The surface this binder covers on the Orphans transcription factor from Zea is mostly helical. It offers a hydrophobic patch of valine, leucine and isoleucine, with an arginine at one end, an asparagine at the other and a strand alongside.

Target sequence: MATQSPHVLVVDHSRVDCLVASIVLNSFNIRVTVAGGAMEALEFLDANNSHVDLILTDYCMPDMTGYDLLREVKESPRLKHIPVVITCTDVIPERIIECFEGGAEEYMIKPLKVSDVPRILSYM

Starting nanobody (VHH): QLQLVESGGGLVQAGGSMRLSCAASGSISDATMGWHRQAPGKQRELVAAIEDDLTVYDDSVKGRFTISRDNTKNTVYLQMNSLKVEDTAVYYCARYDIKNGGRVYWGQGTQVTVSS

This is the structural model for those sequences.
Amino acid sequence: MATQSPHVLVVDHSRVDCLVASIVLNSFNIRVTVAGGAMEALEFLDANNSHVDLILTDYCMPDMTGYDLLREVKESPRLKHIPVVITCTDVIPERIIECFEGGAEEYMIKPLKVSDVPRILSYM
Amino acid sequence: QLQLVESGGGLVQAGGSMRLSCAASGSISDATMGWHRQAPGKQRELVAAIEDDLTVYDDSVKGRFTISRDNTKNTVYLQMNSLKVEDTAVYYCARYDIKNGGRVYWGQGTQVTVSS
């Protein structure tokens, strides 16, 4: 029997980028929760009955970056199973290497596109 | 059950303008609404969306297309100016249930054909 739709936590301080990502994912019947930053994301992940199938996080966020969030998730025994995809506006090789070494599934260029969604689904 | 009905499509010359309308059977005042398009052989892609005071546009239509809404008429509009042949597609109205289950409610689509 089919379970509930996949659930993605979108983490981005940009309202525009959050909306775009949410709409693109929603068009594939993916449930989306939005967090405006890494601390809000961690609060959500710590909340009781929350479960998340994938985290899609912007890299360039104030205070905690998407890399910092990646590290927090992957260092948590409870959360480390959750795949993390990093998004960014730019291709920066050192940043890409850092993210993959930190356990990210992928580093994607913003804005999120419909053509990216099959790959996102493949990590769940 | 929510229904979305698009209108306003048709044939238009390149450089021309056209306005699409999407009438909803229920209130849209608290809704996130949008327009997508699908050209032959391509995936359905976001064109524009509106949530409260926030609007977003695909880069290919920025400056040429404007999404707007009239909550008293439960209607969403897409004003399309400076139309190009590559804008030819079926245009779909959408309502997104982002928080609750991830469902998208689609209209039936309206064909827009831009001729050179």
């Amino acid at each position: 029997m089919a379970t509930q739709s996949p659930h993605v936590l979108v983490v981005d301080h940009s309202r525009v980028d959050c909306l775009v990502a949410s709409i693109v994912l929603n068009s594939f019947n993916i449930r989306v929760t939005v967090a405006g930053g890494a601390m809000e994301a961690l609060e959500f992940l710590d909340a009781n009955n929350s479960h998340v199938d994938l985290i899609l996080t912007d890299y360039c966020m104030p205070d905690m970056t998407g890399y910092d969030l990646l590290r927090e998730v992957k260092e948590s025994p409870r959360l480390k199973h959750i795949p993390v995809v990093i998004t960014c506006t730019d291709v920066i090789p050192e940043r890409i290497i850092e993210c993959f070494e930190g356990g990210a599934e992928e580093y994607m260029i913003k804005p999120l596109k419909v053509s990216d969604v099959p790959r996102i689904l493949s990590y769940m | 059950q929510l229904q979305l009905v698009e209108s306003g499509g048709g044939l238009v010359q390149a450089g021309g303008s056209m306005r699409l309308s999407c009438a909803a059977s229920g209130s849209i005042s608290d809704a996130t609404m949008g327009w997508h398009r699908q050209a032959p052989g391509k995936q359905r892609e976001l064109v524009a969306a509106i949530e409260d005071d926030l609007t977003v546009y695909d880069d290919s239509v920025k400056g040429r297309f404007t999404i707007s809404r009239d909550n008293t008429k439960n209607t969403v509009y897409l004003q399309m100016n400076s139309l190009k042949v590559e804008d030819t597609a079926v245009y779909y109205c959408a309502r997104y249930d982002i928080k609750n289950g991830g469902r998208v409610y689609w209209g039936q689509g309206t064909q827009v054909t831009v001729s050179s």

Numbering is sequential along each chain. The binder's CDR2 loop begins over target Arg15, Val16, Leu19 and Val20, while CDR3 meets Ser22, Ile23, Asn26 and Val32. All structures and outcomes here are computed predictions about the interface, not measurements. Each candidate is made from the best design so far, called the reference, and compared with it.

## Candidate 1

Q: Does Gly102→Ser in CDR3 hurt binding?

A: Yes, it is predicted to hurt. The backbone of binder Gly102 hydrogen-bonds to target Asn26, but with serine the complex cannot be modelled reliably. The loop may need glycine's small size or its freedom to bend.

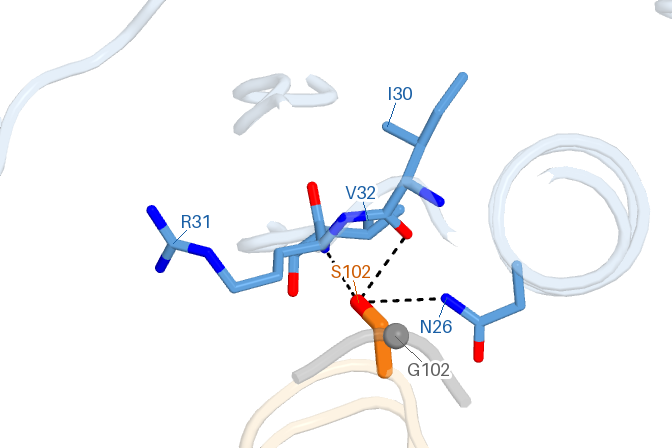
Gly102→Ser near target Asn26, Ile30, Arg31 and Val32, with the old side chain gray, the new one orange and target residues blue. The close-ups each come from a single predicted structure, whose polar contacts are dashed; some don't hold up in repeat predictions, and the text doesn't count them.

## Candidate 2

Q: Compared with the reference, does Tyr96→Leu in CDR3 improve binding?

A: No, predicted binding declines sharply. Binder Tyr96 rests against target Ile23, and the leucine version has no dependable placement. Leucine is hydrophobic too, so the ring's reach and flat shape probably matter.

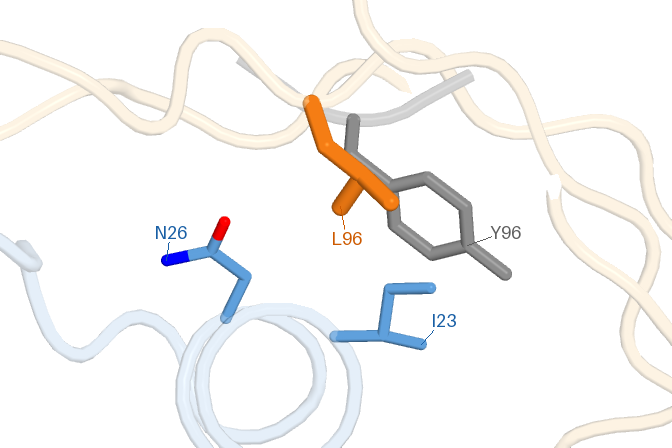
Tyr96→Leu beside target Ile23 and Asn26.

## Candidate 3

Q: Does Lys99→Thr in CDR3 make the binder stick better?

A: No, predicted binding stays roughly where it is. Lysine only grazes target Val32, and threonine grazes Arg31 and Val32. Neither seems to contribute much directly, and the reference keeps lysine.

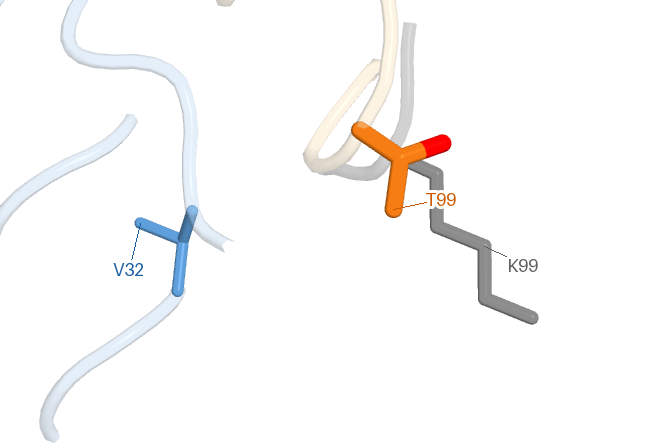
Lys99→Thr beside target Val32.

## Candidate 4

Q: Does Ile98→Glu in CDR3 hurt binding?

A: No, modelled binding is essentially unchanged. Isoleucine lies against target Ser22 and Val32, whereas the charged glutamate just brushes Asn26, and binder Gly102 loses its hydrogen bond to that asparagine. New framework contacts may compensate: binder Glu45 meets target Val114, and binder Ala49 meets target Ile23. The mutation is not kept.

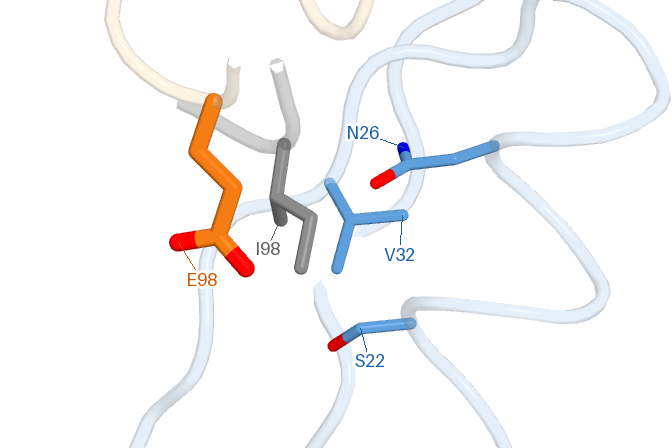
Ile98→Glu with target Ser22, Asn26 and Val32.

## Candidate 5

Q: Against the reference, does the Leu54→Gln version of CDR2 bind better?

A: No, computed binding falls steeply. Binder Leu54 nestles against target Arg15, Val16 and Leu19, while glutamine leaves the binding arrangement uncertain. A polar amide is probably a poor match for this largely greasy spot.

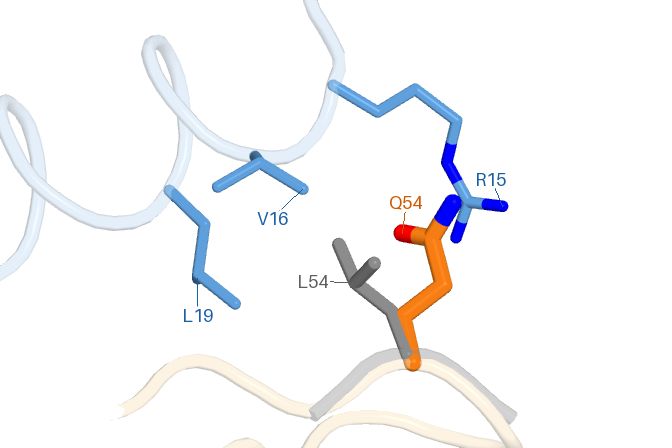
Leu54→Gln laid onto the earlier design's pose, with target Arg15, Val16 and Leu19.

## Candidate 6

Q: Does Ile98→Phe give the binder a better hold?

A: Yes, predicted binding improves greatly, and this becomes the reference. Where isoleucine meets target Ser22 and Val32, phenylalanine spreads across Leu19, Ser22, Ile23 and Asn26, and its backbone hydrogen-bonds to that of Val32. The backbone of binder Asp97 also gains a bond to target Asn26. The broad ring plausibly fills space along the helix while settling the loop against the strand.

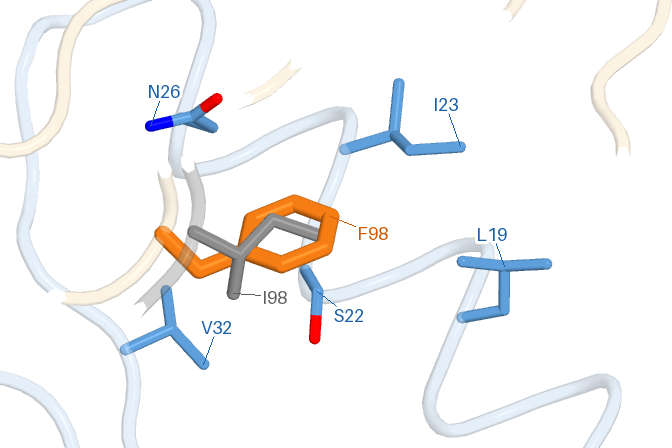
Ile98→Phe among target Leu19, Ser22, Ile23, Asn26 and Val32.

## Candidate 7

Q: Does Asp97→Asn/Gly102→Met in CDR3 weaken binding?

A: Yes, binding is predicted to suffer. Binder position 97 keeps its backbone hydrogen bond to target Asn26, but position 102 trades its own for a glancing contact. This fits a preference for glycine at 102, although the lost charge at 97 could also matter.

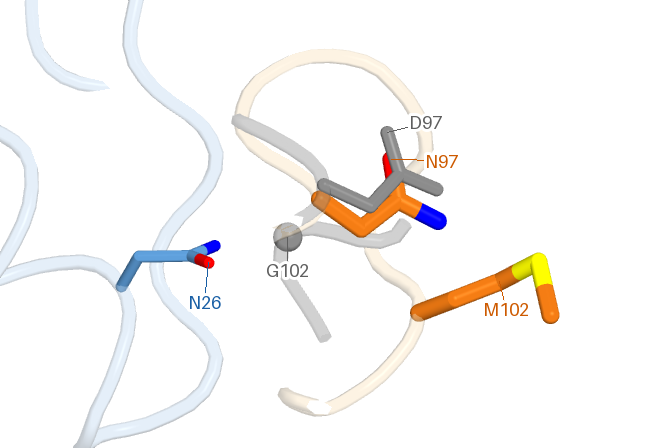
Asp97→Asn/Gly102→Met near target Asn26, with the old binder laid onto the new pose.

## Candidate 8

Q: Relative to the reference, does Val104→Thr in CDR3 improve binding?

A: Yes, modelled binding improves, and the mutation is carried forward. Valine simply leans on target Asn26, whereas threonine hydrogen-bonds to both its side chain and its backbone. Threonine has nearly valine's shape with a hydroxyl replacing a methyl, which likely suits this polar end of the helix.

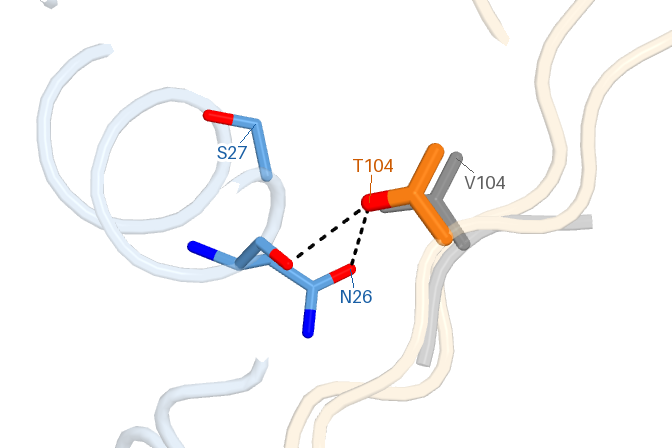
Val104→Thr beside target Asn26 and Ser27.

## Candidate 9

Q: Does Leu54→Trp make the binder stick better?

A: No, it makes predicted binding much worse. Tryptophan retains leucine's contacts with target Arg15 and Val16 but loses Leu19, and the binder shifts. Binder Val56 leaves target Val16, and binder Asp97 and Phe98 lose their hydrogen bonds to target Asn26 and Val32, respectively. The ring seems too bulky for this spot, with effects reaching as far as CDR3.

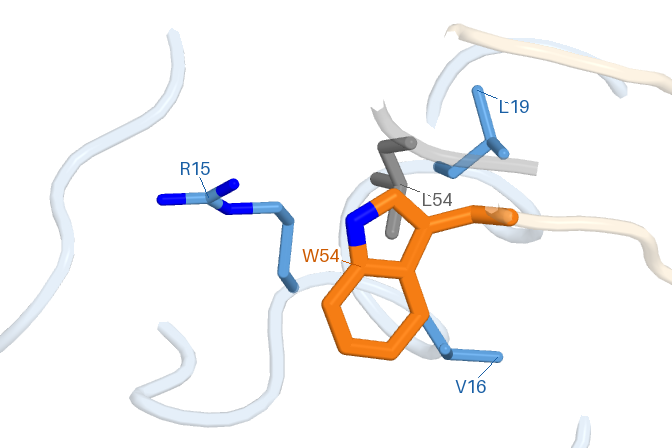
Leu54→Trp with target Arg15, Val16 and Leu19.

## Candidate 10

Q: Does Arg103→Lys in CDR3 hurt binding?

A: No, computed binding is essentially unchanged. Arginine skims target Asn26 and Asn29, while lysine keeps the positive charge and bonds to Asn26 through its backbone. Binder Asp97 and Gly102 lose their own bonds to that residue, so gain and losses may cancel. The reference stands.

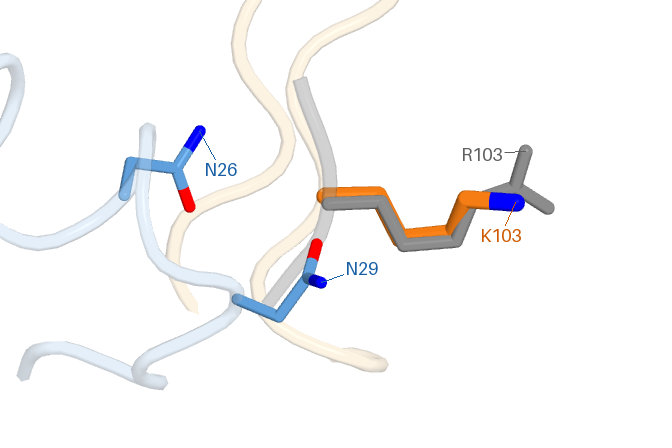
Arg103→Lys near target Asn26 and Asn29.

## Candidate 11

Q: Compared with the reference, does Glu51→Leu/Leu54→Gly in CDR2 improve binding?

A: No, predicted binding declines severely. Both original residues contact target Leu19, with binder Leu54 also covering target Arg15 and Val16, and the double mutant yields no trustworthy pose. Stripping away the side chain at 54 is a likely cause, but the two mutations cannot be separated here.

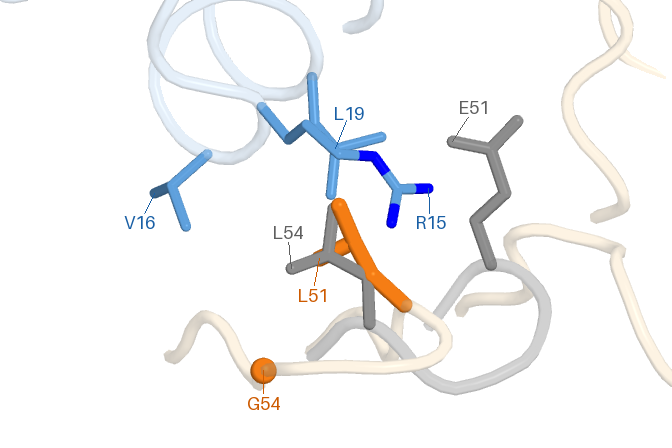
Glu51→Leu/Leu54→Gly with target Arg15, Val16 and Leu19.

## Candidate 12

Q: Does Thr104→Ala tighten the binder's grip?

A: No, it makes modelled binding worse. Alanine has no hydroxyl and bonds to target Asn26 only through its backbone. Binder Asp97, Phe98 and Gly101 lose hydrogen bonds to target Asn26, Val32 and Ser5, respectively, though binder Trp106 gains contact with target Ser27. Threonine may therefore help steady the whole loop.

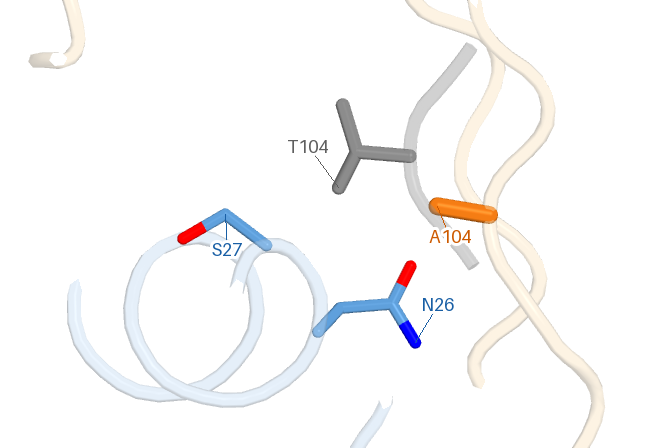
Thr104→Ala beside target Asn26 and Ser27.

## Candidate 13

Q: Does Asn100→Asp/Gly101→Thr in CDR3 hurt binding?

A: No, it is predicted to help, and both mutations enter the reference. The contacts do not explain why: binder position 100 still grazes target Arg31, the backbone at 101 still bonds to target Ser5, and binder Thr104 loses its bond to the backbone of target Asn26. Aspartate's negative charge might favor the nearby arginine, but neither mutation can be credited alone.

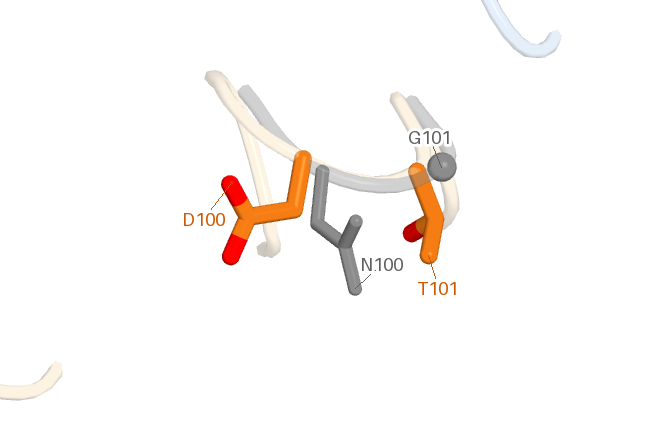
Asn100→Asp/Gly101→Thr, with no target residue close enough to be drawn.

## Candidate 14

Q: Against the reference, does the Lys99→Arg version bind better?

A: No, predicted binding is on a par, and lysine stays. Both residues are long and positively charged, and both make only light contact with target Arg31 and Val32.

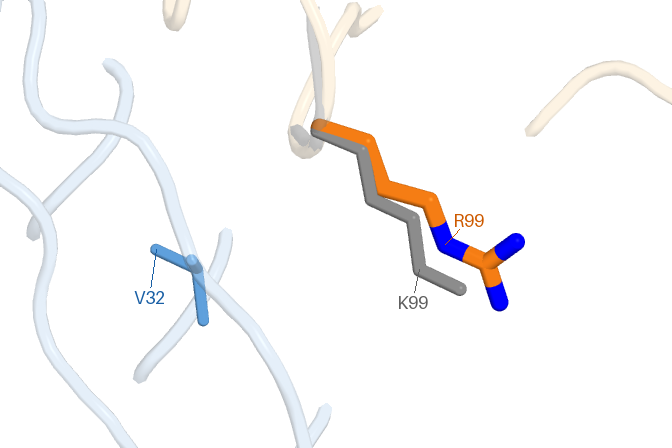
Lys99→Arg beside target Val32.

## Candidate 15

Q: Does Lys99→Gly make the binder stick better?

A: No, computed binding worsens. The faint contacts with target Arg31 and Val32 persist, so they offer no explanation. Since threonine and arginine are tolerated here, glycine may make the loop too flexible next to binder Phe98.

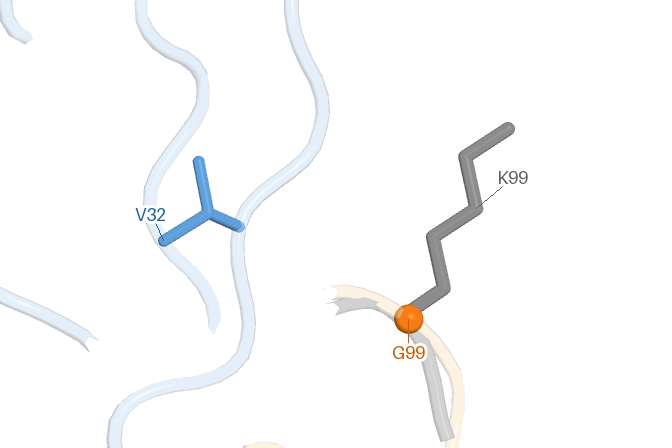
Lys99→Gly beside target Val32.

## Candidate 16

Q: Does Leu54→Trp/Lys99→Gln hurt binding?

A: Yes, it is predicted to hurt. Tryptophan keeps contact with target Arg15 but gives up Val16 and Leu19, and the salt bridge to Arg15 passes from binder Asp53 to Glu51. Binder position 99 goes from light contact to a backbone hydrogen bond with target Arg31. Tryptophan is the likelier liability, given its effect alone on an earlier reference.

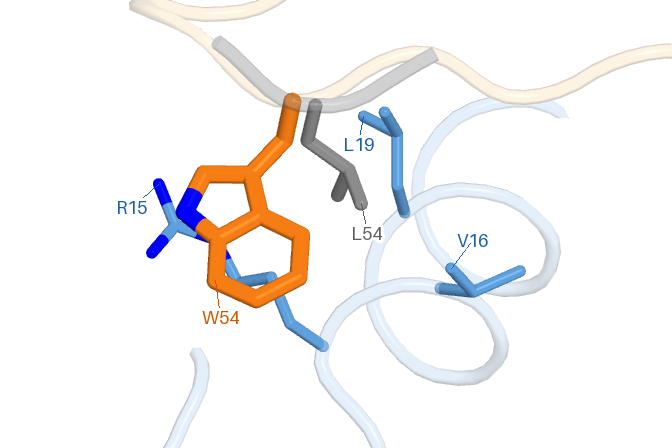
Leu54→Trp with target Arg15, Val16 and Leu19.

## What the predictions favor

The best design is candidate 13, which carries Ile98→Phe/Asn100→Asp/Gly101→Thr/Val104→Thr. It is predicted to bind far better than the starting nanobody, and its interface is modelled with confidence.

Final sequence: QLQLVESGGGLVQAGGSMRLSCAASGSISDATMGWHRQAPGKQRELVAAIEDDLTVYDDSVKGRFTISRDNTKNTVYLQMNSLKVEDTAVYYCARYDFKDTGRTYWGQGTQVTVSS

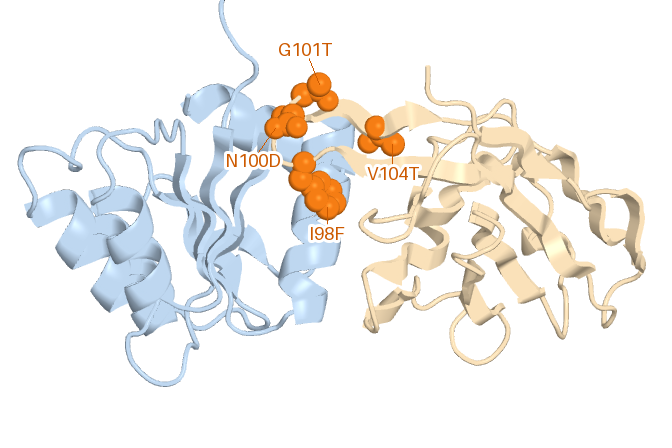
The whole final complex, with the target pale blue, the binder pale orange and side chains that differ from the start as orange spheres.

The predictions favor a closely fitted hydrophobic cover for the target helix. That means leucine at binder position 54 over target Val16 and Leu19, tyrosine at 96 against target Ile23, and phenylalanine at 98 reaching from target Leu19 to Asn26. Binder Leu46, Glu51 and Val56 add packing and Asp53 forms a salt bridge with target Arg15, though none of these is varied alone.

Around target Asn26 and the neighboring strand, they favor hydrogen bonds, from a small hydroxyl-bearing threonine at binder position 104 and from the CDR3 backbone. Glycine suits binder position 102, where it bonds to target Asn26 and Ile30, and binder Asp100 and Thr101 are favored as a pair. Position 99 tolerates threonine or arginine, and 103 tolerates lysine.

The changes to avoid in the binder, on these predictions, are a polar or oversized residue at 54, trading the ring at 96 for leucine, adding a side chain at 102, putting glycine at 99 and removing the hydroxyl at 104.